The target, a PPC domain-containing protein from Clostridium: MKFRKINSDYVIKMDKGDDLVKEITKLCESENIRGGYFTGIGAISSVKLGWFNPKEKVYETKDIEEYLEITSLVGNVGRLSNGDVLVHNHITLSDRNFNIVGGHLFEGKISLAAEIFLRDLGEELEKSQDPEFHLNFLKL

The starting design, a 72-residue minibinder: MKTIEEVRAFFKKKSLSVRDIIIAKNGDYYFPAFMYPGNLYNFAELDPANGNAFKTKEEAEALAEELKRQLQ

Backbone model:
């Protein structure tokens, strides 16, 4: 991964083989980003997607092993109470037949490149567990 | 993590609690899981023969309750 900081914005290029979520996490750790949001496009070869069923309280997951276009990536970053970075992001992907699939992104491996813009808000965003679903969200 | 002791140590180190244990599903199988910080972990290595994955939600919930007792 390579990046440039322009004021409070980070322009990011991820390389083939990079783990999308891990590279954003590492950036937030090294640059002391405690709250922010990002968007991006690119190409991915391996993903783990999620969908939370609020009625059953079950997190459904799906693994896809193929070359996909990242048509949208949207997320935010914050800190758990222990100071660890939490990345929360959703992704939309296009396959070779131009079918669309997406969801919560747990893991994703870059296949060619990804181009991501992240804004550092300059303040800490706390992430804490929702009492009903036990998932971590922004605490405002 | 291959033992309950390793799980307990990880939960302590990361300030996780039994409330962080959820039920996940992949294909036709349900399993106890937790997220940290945004990764999904399972308990498959505690039971290498069967992987701690079940055809019903109720079986996975039963294991989750047993894990919660062991981790408290």
């Amino acid at each position: 991964m390579k990046f440039r900081k322009i004021n409070s914005d980070y322009v990011i290029k991820m390389d083939k083989g990079d783990d999308l979520v891990k590279e954003i996490t590492k950036l937030c750790e090294s640059e002391n980003i405690r709250g922010g949001y990002f968007t991006g496009i690119g190409a991915i070869s391996s993903v783990k997607l999620g969908w939370f069923n609020p009625k059953e309280k079950v997190y459904e997951t799906k693994d896809i092993e193929e070359y996909l276009e990242i048509t949208s990536l949207v997320g935010n970053v914050g800190r758990l109470s222990n100071g660890d970075v939490l990345v929360h992001n959703h992704i939309t992907l296009s396959d070779r037949n131009f079918n669309i699939v997406g969801g919560h992104l747990f893991e994703g491996k870059i296949s060619l490149a990804a181009e991501i813009f992240l804004r550092d808000l300059g303040e800490e965003l706390e992430k804490s567990q929702d009492p009903e679903f036990h998932l971590n969200f922004l605490k405002l | 993590m291959k033992t309950i002791e390793e799980v307990r140590a990880f939960f302590k180190k990361k300030s996780l609690s039994v409330r962080d244990i959820i039920i996940a599903k992949n294909g036709d199988y349900y399993f106890p899981a937790f997220m940290y910080p945004g990764n999904l972990y399972n308990f498959a290595e505690l039971d290498p023969a069967n992987g701690n994955a079940f055809k019903t939600k109720e079986e996975a919930e039963a294991l989750a309750e047993e894990l919660k007792r062991q981790l408290q």

The site is built mostly from the target's β-strands. The binder's first strand runs alongside the target's Val58 to Thr61 and pairs with it through backbone hydrogen bonds. Next to this seam, binder Met35 and Leu40 rest against the target's Phe106, while binder Tyr36 reaches the target's Leu80, Asn82 and Asp84.

All structures and outcomes here are computed, not measured. Each candidate carries replacements in the binder and is compared with the parent, the best design up to that point.

## Candidate 1

According to the model, Ile23→Val + Tyr29→Arg + Met35→Val likely diminishes binding. Val23 keeps the strand pairing, and position 29 has no lasting contact either way. Met35, however, touched both Tyr59 and Phe106 of the target, whereas Val35 reaches only Phe106. The shorter side chain may leave a gap between those rings. The starting design remains the parent.

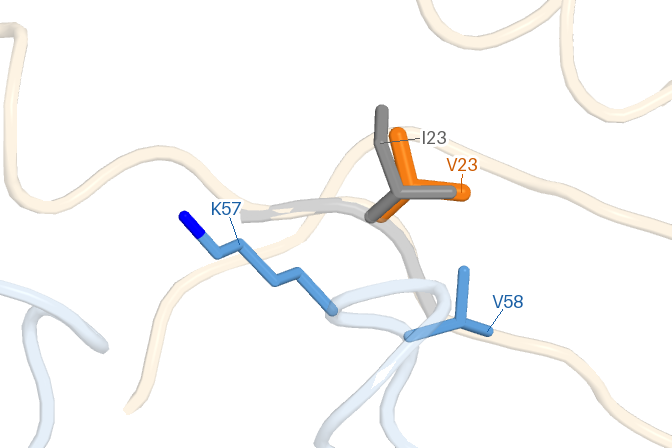
Ile23→Val beside target Lys57 and Val58, with the old side chain gray, the new one orange and target residues blue. Each close-up shows one of several predicted models, with close polar atoms joined by dashes; the text goes by what most predictions agree on, which may be fewer bonds.

## Candidate 2

For Asp20→Thr + Met35→Ile + Pro37→Ala + Gly38→Asn, the computed verdict is stabilizing for binding. Loop residue Gly38 only grazed the target. Asn38 nestles against the target's Val21 and Val87 and hydrogen-bonds to His104 and the backbone of Val87 and Leu105. An amide can both donate and accept hydrogen bonds, making this a plausible source of the gain, though it is not tested alone.

Thr20 and Ile35 preserve their predecessors' contacts, Ala37 loosens its hold on target Leu86, and binder Arg19 now meets target His134. All four replacements carry forward into the new parent.

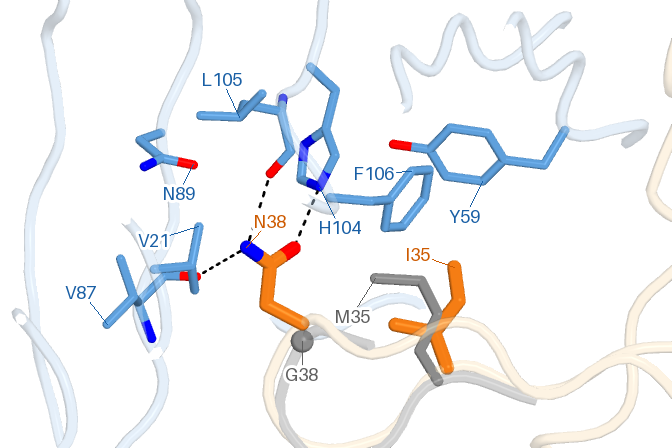
Gly38→Asn and Met35→Ile with target Val21, Tyr59, Val87, His104, Leu105 and Phe106.

## Candidate 3

With Ile23→His + Lys25→Ile + Asn26→Glu + Tyr30→Phe built in, the binder is expected to be a much looser partner. Positions 23 and 25 lose their backbone bonds to the target's Tyr59. Glu26 makes a backbone bond to target Thr61 but drops Asn26's bond to Asp63, whose charge it now shares. Phe30 still touches target Val58, so the disturbed strand pairing is the likelier cause. The parent stays.

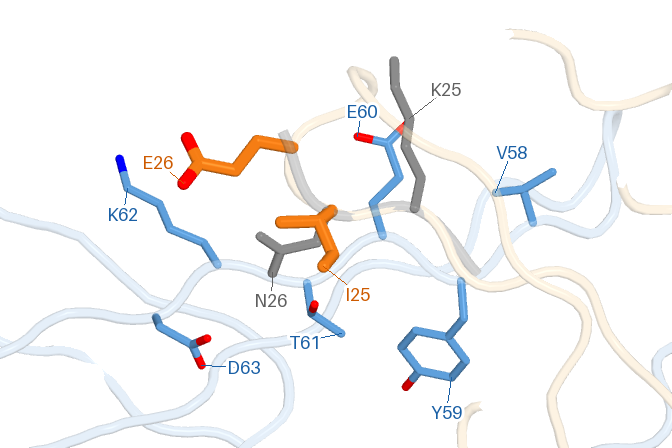
Asn26→Glu and Lys25→Ile along target Val58 to Asp63.

## Candidate 4

Lys14→Glu + Tyr36→Asn + Ala37→Met + Asn38→Trp gives a large predicted loss against the parent, and is dropped. The model cannot place this binder reliably, so only the old contacts offer clues. Glu14 puts a negative charge where lysine formed a salt bridge with target Asp84, and tryptophan cannot reproduce the hydrogen bonding of Asn38's amide.

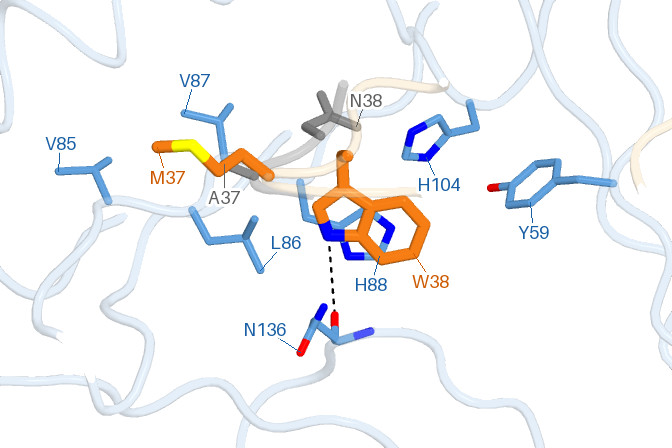
Asn38→Trp and Ala37→Met near target Leu86, Val87, His88 and His104.

## Candidate 5

The model suggests that Lys14→Pro + Arg19→Glu + Thr20→Ser + Asn26→Phe greatly diminishes binding. Pro14 loses the salt bridge to target Asp84 and may distort its helix. Glu19 gains a backbone bond to target Gln129, but Ser20 only brushes that residue. Phe26 leans on target Asp63 without the hydrogen bonds asparagine made there and at Thr61. These polar losses probably add up, and the parent is kept.

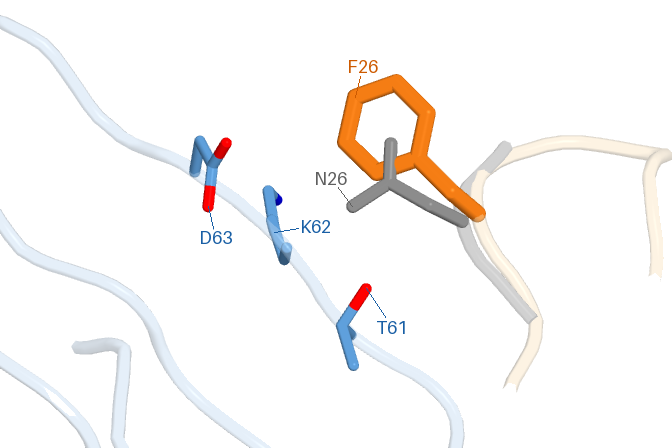
Asn26→Phe beside target Thr61, Lys62 and Asp63.

## Candidate 6

Arg19→Glu + Ala24→Phe + Tyr30→Pro + Leu40→Arg is predicted to be strongly destabilizing for binding, and is set aside. No dependable complex emerges. Proline lacks the backbone NH that strands use for pairing and removes the ring that touched target Val58. Arg40 also brings a charge to where leucine met target Phe106. Either could contribute.

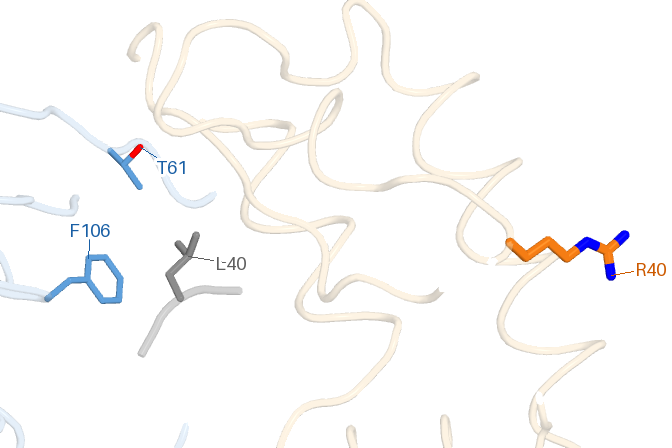
Leu40→Arg, laid onto the parent's pose, with target Thr61 and Phe106.

## Candidate 7

Given Thr20→Lys + Ile23→Phe + Tyr36→Phe + Leu40→Met, the target is expected to find a far looser partner. The binder's position is uncertain. Phe36 lacks the hydroxyl available for hydrogen bonding to the target's Asn82 and Asp84, and Phe23 adds bulk at the strand seam, but their effects cannot be separated. Nothing carries forward.

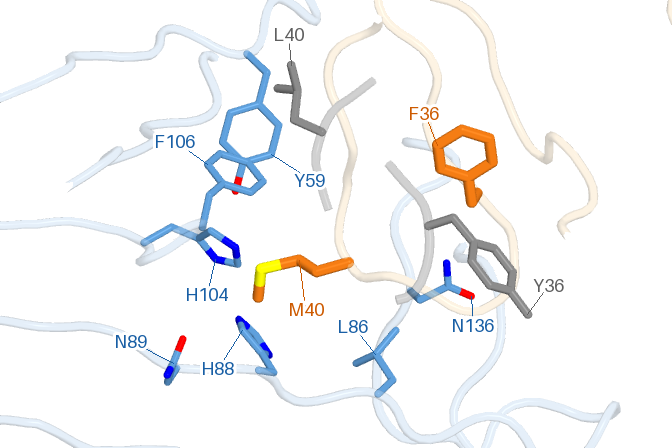
Leu40→Met and Tyr36→Phe, laid onto the parent's pose, with target Tyr59, Leu86, His104 and Phe106.

## Candidate 8

Modelled binding for Lys13→Ser + Thr20→Glu + Ile23→Val + Leu40→Gly falls far below the parent's, and the candidate is discarded. Again the arrangement is unresolved. Lys13 had no persistent contact, and Val23 kept its contacts in candidate 1. Gly40 is a more natural suspect, since it removes a side chain that covered target Phe106.

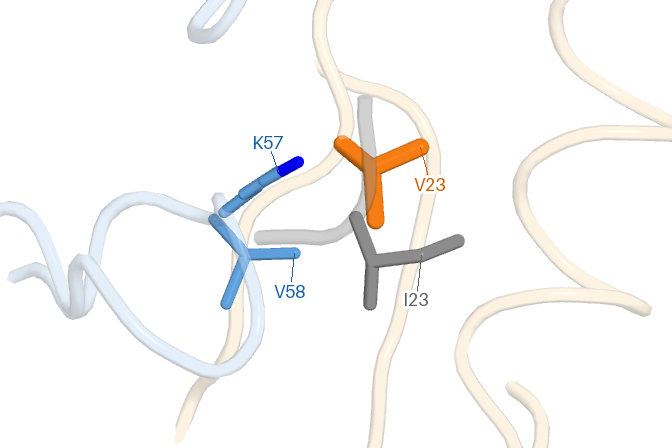
Ile23→Val next to target Lys57 and Val58.

## Candidate 9

By the model's account, Lys25→Glu + Asn26→Asp + Gly27→Leu + Tyr36→Trp likely weakens binding severely. There is no trustworthy structure to inspect. In the parent, however, Lys25 lies against target Glu60 and Asn26 bonds to target Asp63, so making both acidic could cause repulsion. The parent stands.

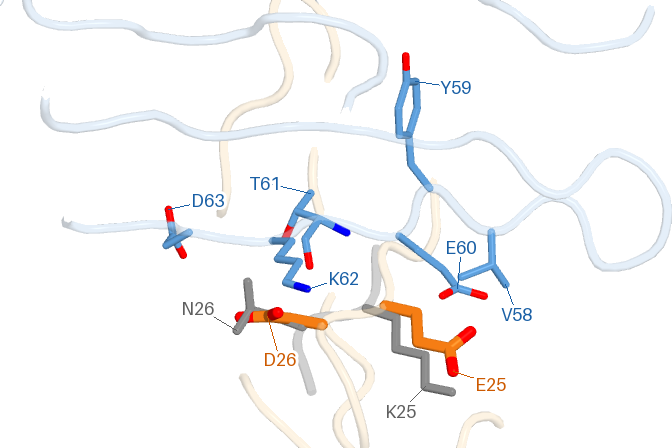
Lys25→Glu and Asn26→Asp, laid onto the parent's pose, along target Val58 to Asp63.

## Candidate 10

The computed verdict on Lys25→Glu + Ile35→Leu + Lys57→Glu is strongly destabilizing. The model settles on no convincing placement. Leu35 is chemically conservative, but the other replacements reverse charges: binder Lys25 sat beside target Glu60, and binder Lys57 formed a salt bridge with target Glu56. Repulsion is again a reasonable guess, and the candidate is dropped.

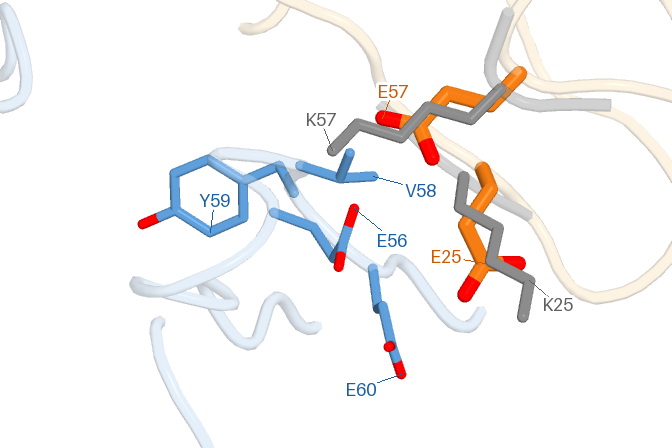
Lys25→Glu and Lys57→Glu facing target Glu56, Val58, Tyr59 and Glu60.

## Candidate 11

Introducing Thr20→Trp + Ile23→Val + Ala24→Ile + Ala37→Lys is predicted to make a much looser partner. New contacts do form: Trp20 spreads over the target's Leu80, Gln129 and Asn136, Ile24 meets target Tyr59, and Lys37 forms a salt bridge with target Glu29. But position 20 stops hydrogen-bonding to Gln129, binder Asn38 shifts from target Val87 toward Phe106, and binder Lys25 loses a bond to target Thr61. The added bulk may displace better-fitting contacts. The parent stays.

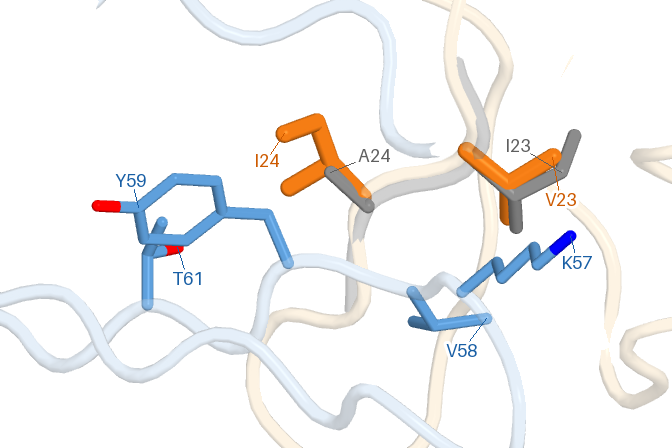
Ile23→Val and Ala24→Ile with target Lys57, Val58, Tyr59 and Thr61.

## Candidate 12

For Arg19→Met + Lys25→Asp + Asn26→Arg, the predicted result is a large loss, so the parent is retained. The binding geometry is uncertain. Arg26 might seem a good match for target Asp63, but it is much longer than the asparagine that also bonded to target Thr61. Asp25, meanwhile, puts another acid near target Glu60.

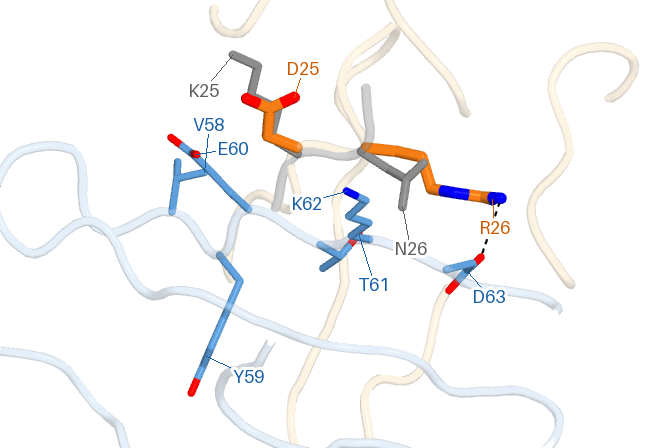
Lys25→Asp and Asn26→Arg along target Val58 to Asp63.

## Candidate 13

The model indicates that Arg19→Lys + Thr20→Val + Ala24→Asn + Ile35→Trp sharply reduces binding. Lys19 moves from target His134 to Gln129, while Val20 loses its hydrogen bond there. Trp35 keeps the target's Tyr59 and Phe106 and adds Leu135. Asn24 now makes backbone bonds to target Tyr59 and Thr61, and binder Ile23 loses its pairing. The strand appears to have slipped in register, perhaps at a cost. None of this carries forward.

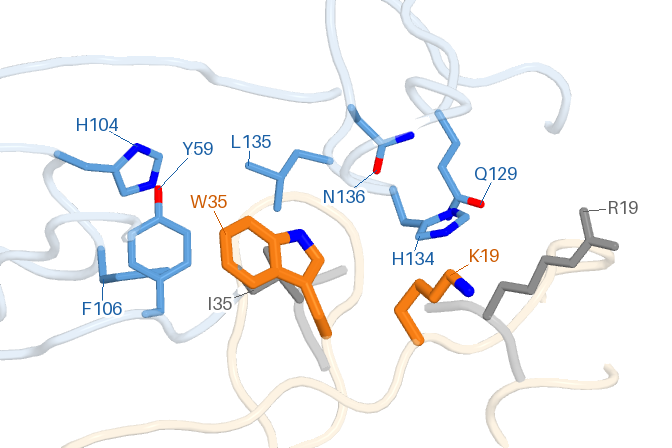
Ile35→Trp and Arg19→Lys with target Tyr59, Phe106, Gln129, His134 and Leu135.

## Candidate 14

Ile22→Val + Gly27→Asn + Asn38→Met + Lys57→Tyr is computed to be strongly destabilizing for binding, and is left behind. With no reliable complex, the cause stays open. Met38 lacks the amide that suited the target's His104 and nearby backbone, and Tyr57 cannot keep the salt bridge to target Glu56.

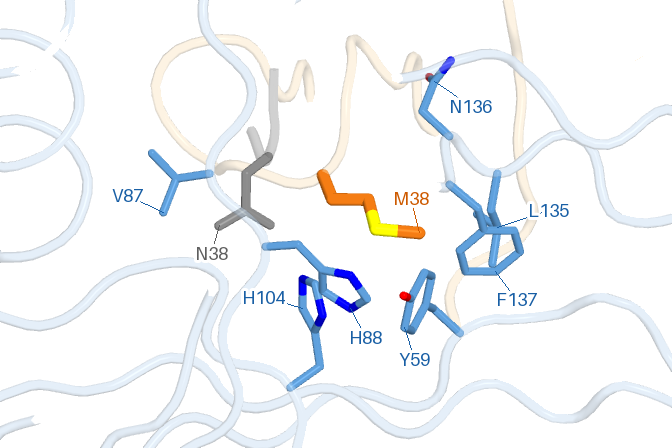
Asn38→Met near target Val87, His88, His104 and Asn136.

## Candidate 15

With Arg19→Glu + Ile35→Ser + Asn38→Phe, the target is expected to hold the binder far more loosely. Phe38 touches a broad patch, including the target's Leu86, His88 and Phe137, and makes a backbone bond to His104, but the bonds to Val87 and Leu105 are gone. Ser35 abandons target Tyr59 and Phe106, and Glu19 only skims target His134. The new surface apparently does not repay these losses. The parent remains.

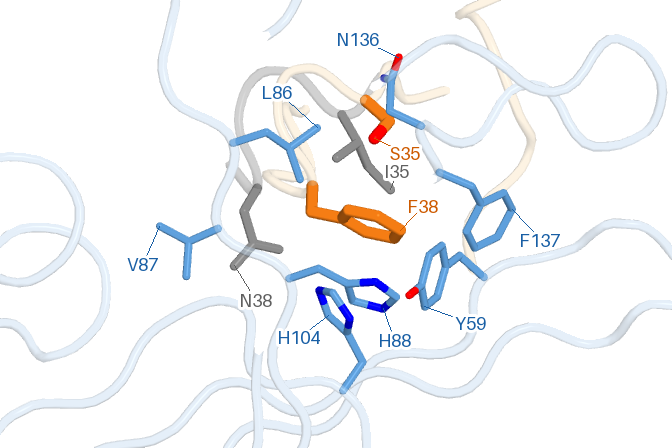
Asn38→Phe and Ile35→Ser with target Tyr59, Leu86, Val87, His88, His104 and Phe137.

## Candidate 16

Predicted binding for Lys25→Ala + Ile35→Glu + Lys57→Gln is a loss relative to the parent, which is kept. Ala25 retains the backbone pairing but no longer reaches target Glu60. Gln57 keeps a hydrogen bond to target Glu56 without the salt bridge. Glu35 loses target Tyr59, and binder Asn26 lets go of target Thr61. The surviving strand pairing may limit the damage.

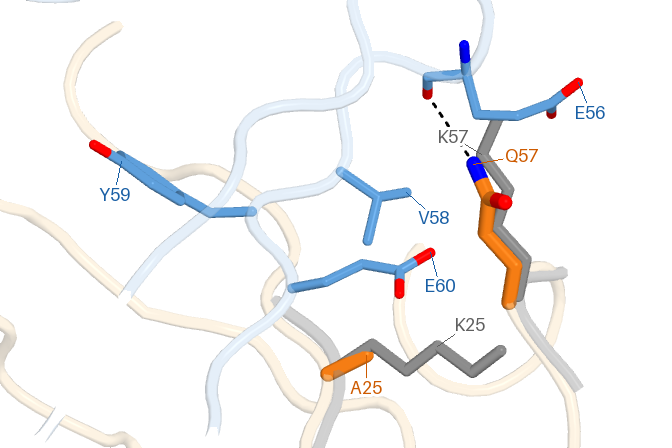
Lys25→Ala and Lys57→Gln with target Glu56, Val58, Tyr59 and Glu60.

## Candidate 17

In the model, Asn26→Phe + Ile35→Phe + Leu40→Tyr likely diminishes binding by a wide margin. No credible placement is found. Phe26 gives up the amide that bonded to the target's Thr61 and Asp63, and two new rings may crowd each other around target Phe106. The parent is unchanged.

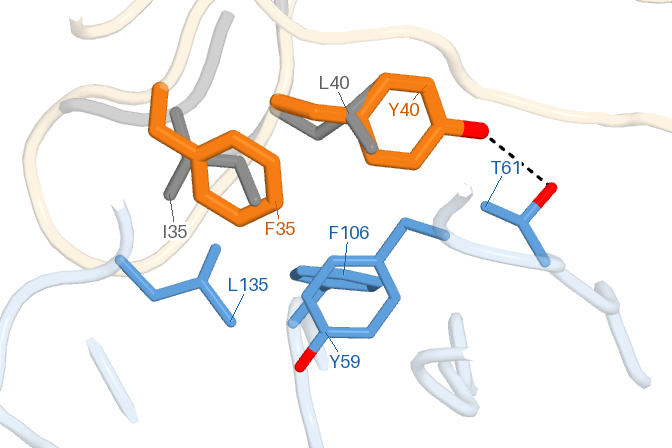
Ile35→Phe and Leu40→Tyr with target Tyr59, Thr61, Phe106 and Leu135.

## Candidate 18

For Arg19→Asp + Ile22→Met + Leu40→Phe, the computed verdict is stabilizing for binding. Asp19 still touches target His134, and Met22 still touches target Tyr59. Phe40 keeps leucine's contact with target Phe106 and extends to Lys48 and Thr61, although binder Lys25 loses one hydrogen bond to Thr61. The broader ring plausibly fills this spot better, but no candidate isolates it. All three replacements are kept.

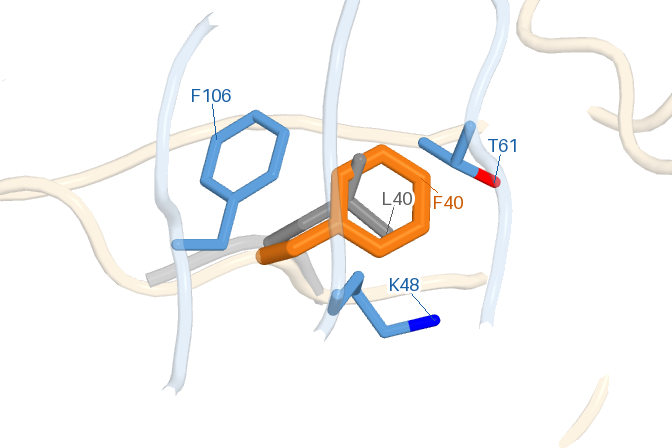
Leu40→Phe with target Lys48, Thr61 and Phe106.

## The resulting design

Candidate 18 is the best design overall, with a confidently modelled interface and better predicted binding than the start. It combines the replacements of candidates 2 and 18.

Its sequence: MKTIEEVRAFFKKKSLSVDTIMIAKNGDYYFPAFIYANNFYNFAELDPANGNAFKTKEEAEALAEELKRQLQ

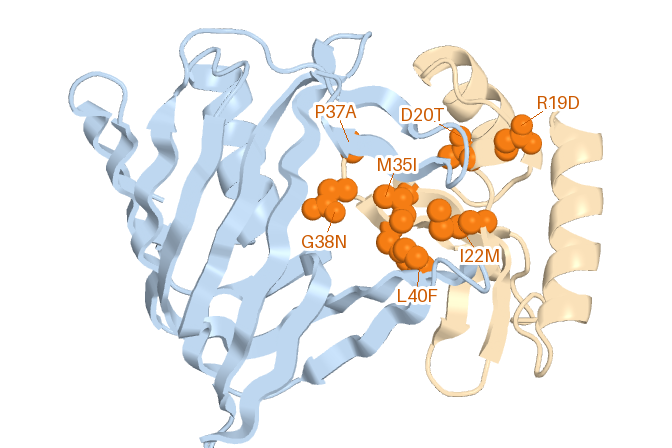
The final complex, with the target pale blue, the binder pale orange and side chains that differ from the start as orange spheres.

## What this target wants

The predictions favor a binder strand paired in register with the target's Tyr59 and Thr61, through the backbone of Ile23 and Lys25. Around it, they favor binder Asn26 for hydrogen bonds to target Thr61 and Asp63, and lysines at 14, 25 and 57 facing target Asp84, Glu60 and Glu56.

The target's Tyr59 and Phe106 appear to want well-fitted hydrophobic side chains, here Met22, Ile35 and Phe40, with binder Tyr30 covering target Val58. The favored polar anchors are binder Asn38 at target Val87, His104 and Leu105, binder Tyr36 at target Asn82 and Asp84, and binder Thr20 at target Gln129.

The predictions argue against acids facing the target's acidic residues, very small or charged side chains at 35 and 40, and trading Asn26 or Asn38 for hydrophobic bulk. Because replacements always came in groups, these preferences are inferences, but they suggest that extra surface helps only when the strand pairing and polar anchors stay in place.